Changes to a nanobody against a GNAT family acetyltransferase

The target is a GNAT family acetyltransferase: MKKPLIKVPFAFFIRDDTEQIIAGCSGSVMYGSIYTDLLWVHSDYRGKGFGRQLMEKVHDYGREMHCKIATVATMNFQKAKVFYEKLGYKCDLVRPGYVDGATCMFLKKVL

The starting nanobody, numbered sequentially like the target, is: EVQLVESGGGVVQPGGSLRLSCVASRISYRPPVMAWYRQTPGNQRDWLATIILSGITDYADSVKGRFTVSRDNAKNTVYLQMNSLRPEDTALYYCRDLEGSYWGQGTLVTVSS

All structures and outcomes here are computed predictions, not laboratory measurements.

1. What happens when the starting nanobody, the first template, takes I52V in CDR2 and G100T in CDR3? Predicted binding is greatly reduced. In the template, I52 rests against target F13 and W40, while G100 grazes target R46. The mutant cannot be placed reliably, and this pair alone cannot show which change is responsible.

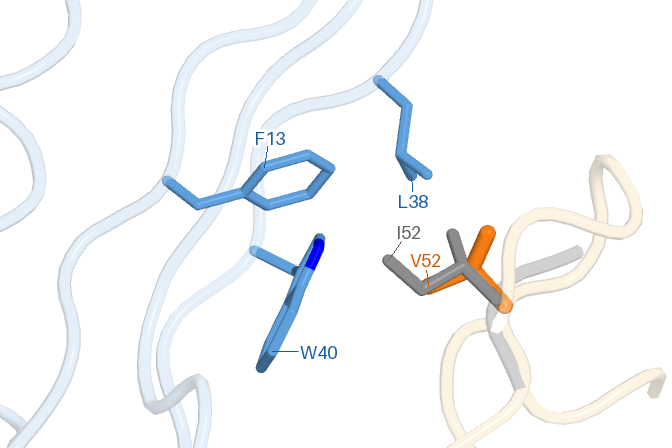
I52V overlaid on the template's pose, with the old side chain gray, the new one orange, and target F13, L38 and W40 blue. The close-ups each come from a single predicted structure, whose polar contacts are dashed; only those that persist from model to model count as bonds in the text.

2. What does P31L in CDR1 do? Predicted binding is essentially unchanged, so P31 stays. Neither proline nor leucine keeps a steady hold on the target. Binder R30 gains a salt bridge to target D37, with no evident benefit.

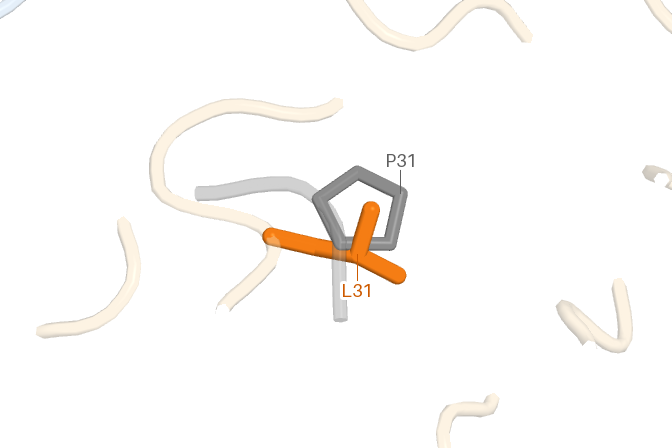
P31L, with no target residue near enough to draw.

3. How do I52M and I56K fare together in CDR2? The modelled interaction gets much weaker. Both isoleucines lie against target F13, and I52 also meets target W40, whereas the mutant has no dependable placement. Flexible methionine or charged lysine may suit this aromatic patch poorly.

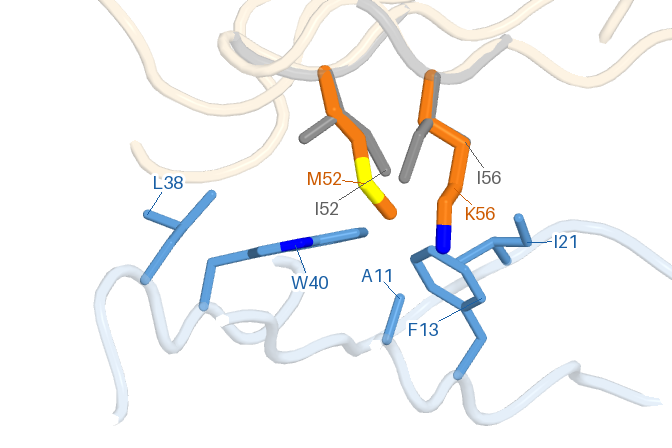
I52M and I56K overlaid on the template's pose, near target F13, I21, L38 and W40.

4. What about G100T alone? Predicted binding is sharply reduced. Glycine only brushes target R46, yet threonine leaves the nanobody's position uncertain. This change could account for the first mutant's loss by itself, leaving the effect of I52V unknown.

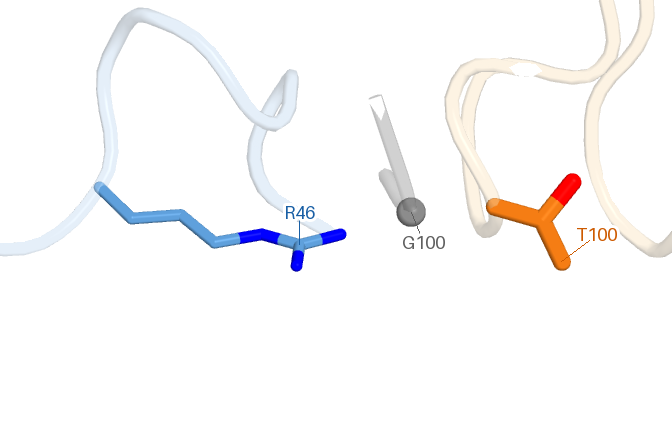
G100T beside target R46.

5. How does G100S compare with the template? The modelled interaction gets weaker, though less drastically than with threonine. Serine loses the faint touch on target R46 and makes no lasting contact. Such a small loss explains little; CDR3 may instead need glycine's small size or backbone freedom.

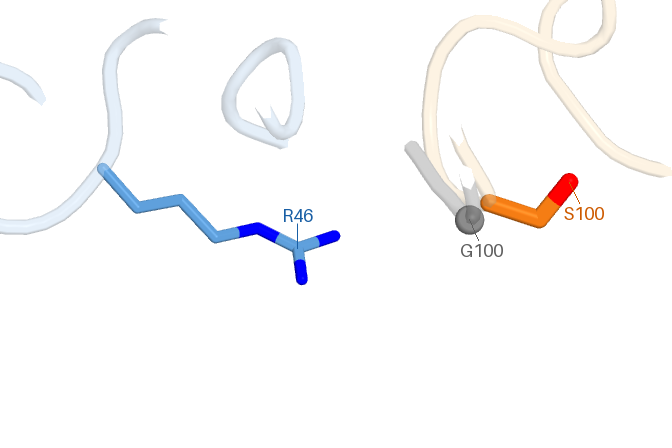
G100S beside target R46.

6. What follows from pairing I52V with L98V in CDR3? Predicted binding falls steeply. In the template, I52 meets target F13 and W40, while L98 leans on target H42 and hydrogen-bonds through its backbone to target S43. No reliable complex emerges for the mutant. Shorter valines may underfill either site.

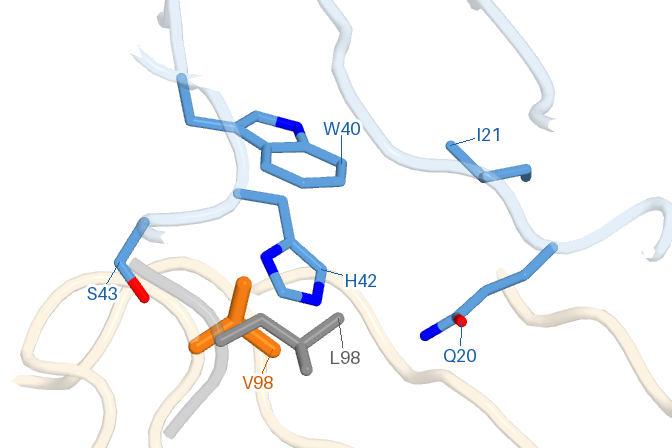
L98V overlaid on the template's pose, near target Q20, I21, W40, H42 and S43.

7. What if D58E in CDR2 accompanies L98R? The result is a far weaker modelled interaction. D58 had formed a salt bridge with target R15 and touched target I21, and L98 had engaged target H42 and S43. The new contacts are too uncertain to read. Glutamate's extra length or arginine's bulk and charge could be at fault.

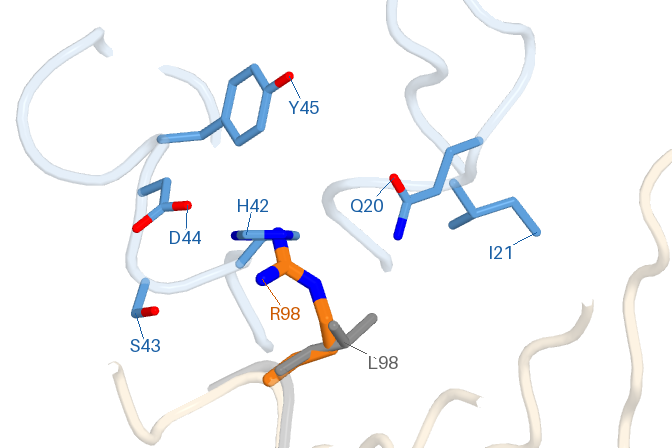
L98R overlaid on the template's pose, near target H42, S43, D44 and Y45.

8. What is the effect of S101G in CDR3? Predicted binding is improved, and this mutant becomes the template. Serine's hydrogen bond to target S43 disappears, and glycine hardly reaches that residue. The contacts do not explain the gain, though a more flexible loop might settle more comfortably.

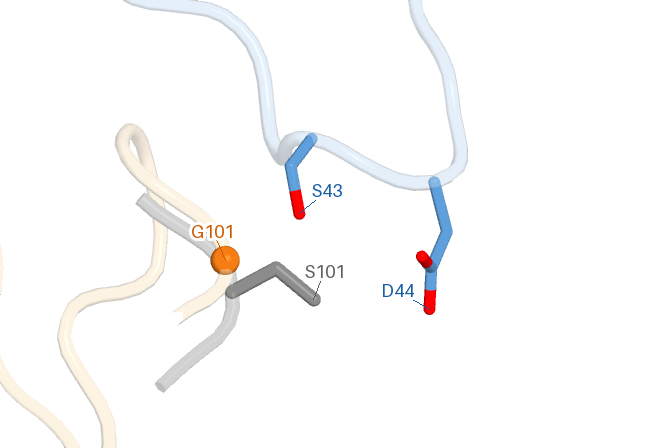
S101G beside target S43 and D44.

9. Does reversing a CDR3 charge with E99R matter? Predicted binding stays about level, and the template is retained. Both residues lie against target W40 and form a backbone hydrogen bond to target R46. Arginine brings a positive charge close to that of R46, apparently at little net cost.

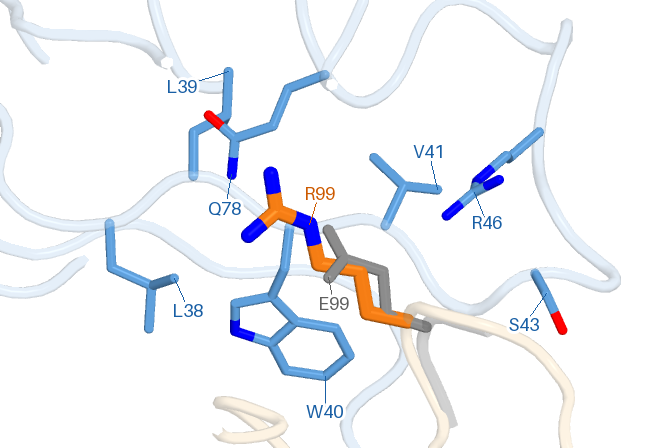
E99R among target L39, W40, R46 and Q78.

10. What comes of D58E with the CDR3 change R96L? The modelled interaction weakens greatly. The template has salt bridges from D58 to target R15 and from R96 to target D44, but the mutant finds no convincing arrangement. Leucine cannot supply the bridge to D44, although D58E may also contribute.

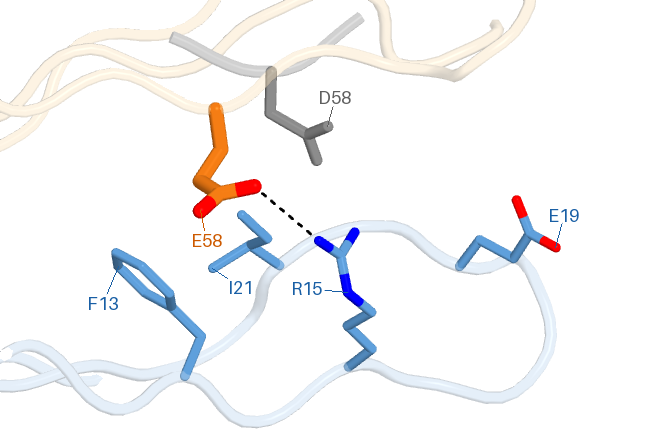
D58E near target F13, R15, E19 and I21.

11. How does the nanobody respond to V33N in CDR1? Its predicted binding is heavily reduced. Valine sits against target W40, and with asparagine the complex can no longer be modelled with confidence. A polar amide is probably a poor substitute for a hydrophobic side chain beside this ring.

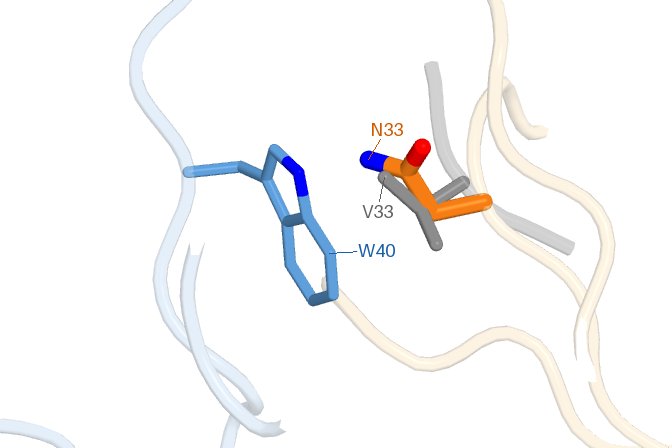
V33N beside target W40.

12. What does L53Q do in CDR2? The modelled interaction gets stronger, so Q53 joins G101 in the template. Leucine had no stable contact, whereas glutamine settles against target L38, which may explain the gain. Elsewhere, binder D58 gains a hydrogen bond to the backbone of target I21, and binder framework residue Y37 loses its bond to target Q20.

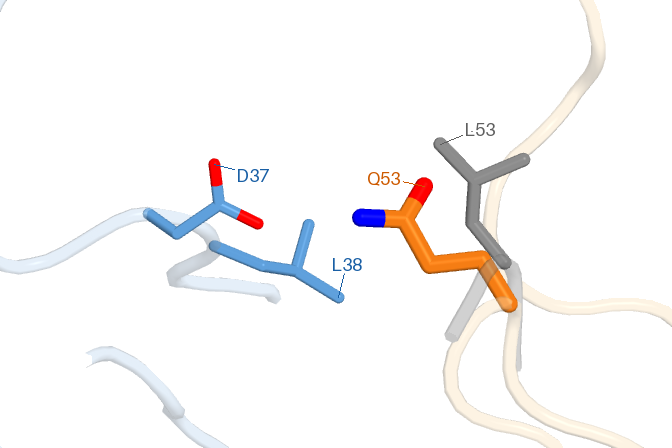
L53Q beside target D37 and L38.

13. What happens with D58E and R96K, which preserve both charges? Predicted binding is greatly reduced. The salt bridges to target R15 and D44 survive, but position 58 loses its hydrogen bond to the backbone of target I21, and position 96 its bond to target S43. Binder I52 also leaves target W40 and binder L98 loses a bond to S43, although binder Y37 regains target Q20. Side-chain geometry seems to matter beyond charge.

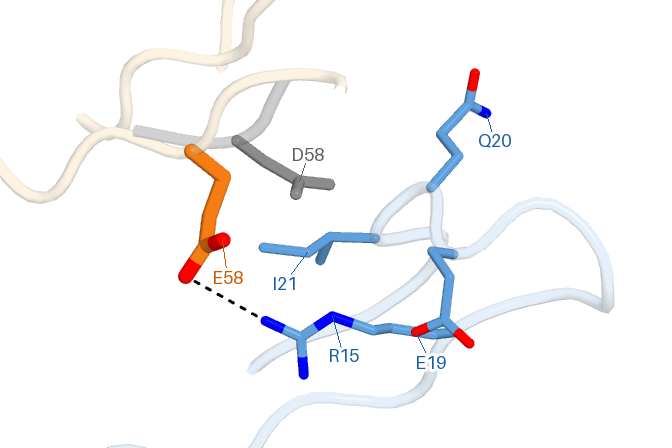
D58E near target R15, E19, Q20 and I21.

14. Where do I56A and E99V lead? Predicted binding is about the same, and neither change is kept. Alanine retains little of isoleucine's contact with target F13, while valine preserves glutamate's contacts with target W40 and R46. Binder Y37 recovers its hydrogen bond to target Q20, as binder D58 and R96 lose theirs to target I21 and S43, respectively. Both changed positions appear tolerant, unless their effects cancel.

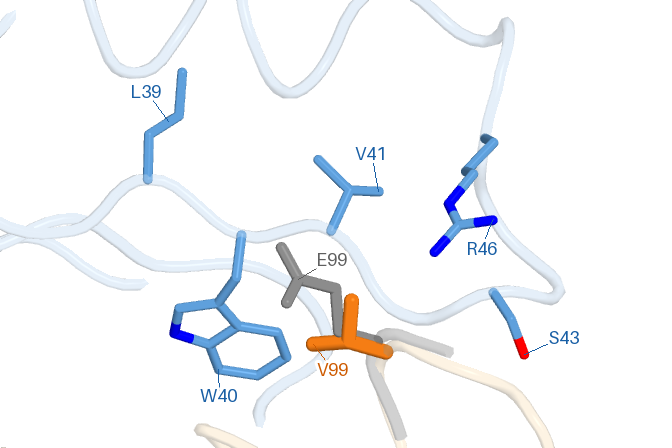
E99V among target L39, W40, V41, S43 and R46.

15. How does D58N combine with E99R? The modelled interaction strengthens, and both changes enter the template. Asparagine gives up the salt bridge to target R15 but keeps its contacts with target I21, adding a hydrogen bond to the backbone of target E19 and packing against target Q20. R99 maintains the contacts with target W40 and R46, and binder Q53 gains a hydrogen bond to target D37. Unlike aspartate, asparagine can donate side-chain hydrogen bonds, which may suit this target loop. E99R was neutral on an earlier template, hinting that D58N matters more, but D58N is not tested alone.

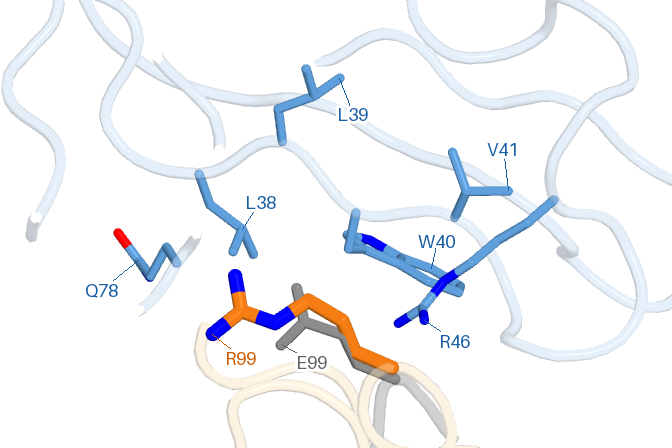
E99R among target L38, W40, R46 and Q78.

16. What does R99K bring? Predicted binding is practically unchanged, so R99 stays. Lysine keeps the packing against target W40 and the backbone hydrogen bond to target R46. It adds a bond to the backbone of target L39 without clear benefit.

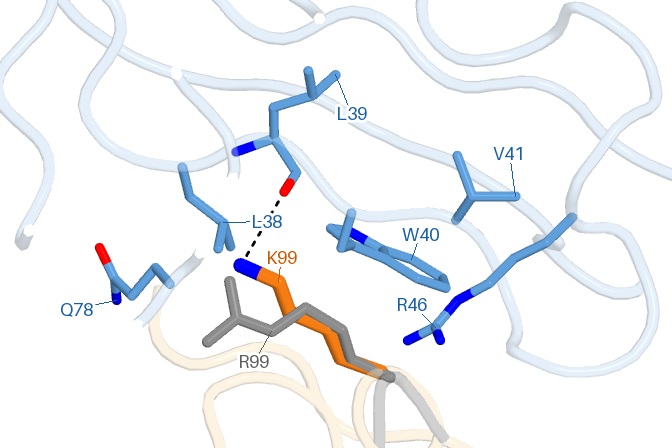
R99K among target L39, W40, R46 and Q78.

The best design carries L53Q, D58N, E99R and S101G, and its predicted binding is greatly improved over the start: EVQLVESGGGVVQPGGSLRLSCVASRISYRPPVMAWYRQTPGNQRDWLATIIQSGITNYADSVKGRFTVSRDNAKNTVYLQMNSLRPEDTALYYCRDLRGGYWGQGTLVTVSS

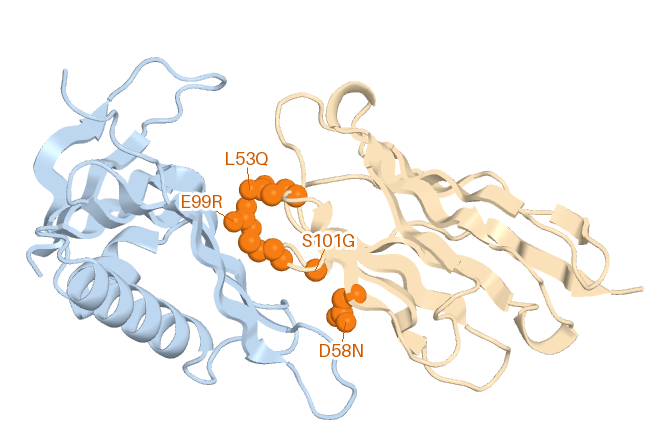
The final complex, with the target pale blue, the binder pale orange and the side chains that differ from the start as orange spheres.

What does this target want from a binder? The predictions favor hydrophobic side chains over target F13, L38 and W40, supplied by binder P32, V33 and I52, with the clearest evidence for V33. In CDR3, they favor L98 against target H42 and S43, R96 bridging to target D44, and glycine at 100 and 101. In CDR2, they favor amides: Q53 beside target D37 and L38, and probably N58 along the target loop from E19 to I21.

Binder positions 31 and 99 appear permissive, and 56 accepts alanine alongside E99V. The predictions argue against asparagine at 33 and against adding a side chain at 100. Every mutant with D58E or a replacement at 52, 96 or 98 also fares far worse, though these changes are seen only in pairs.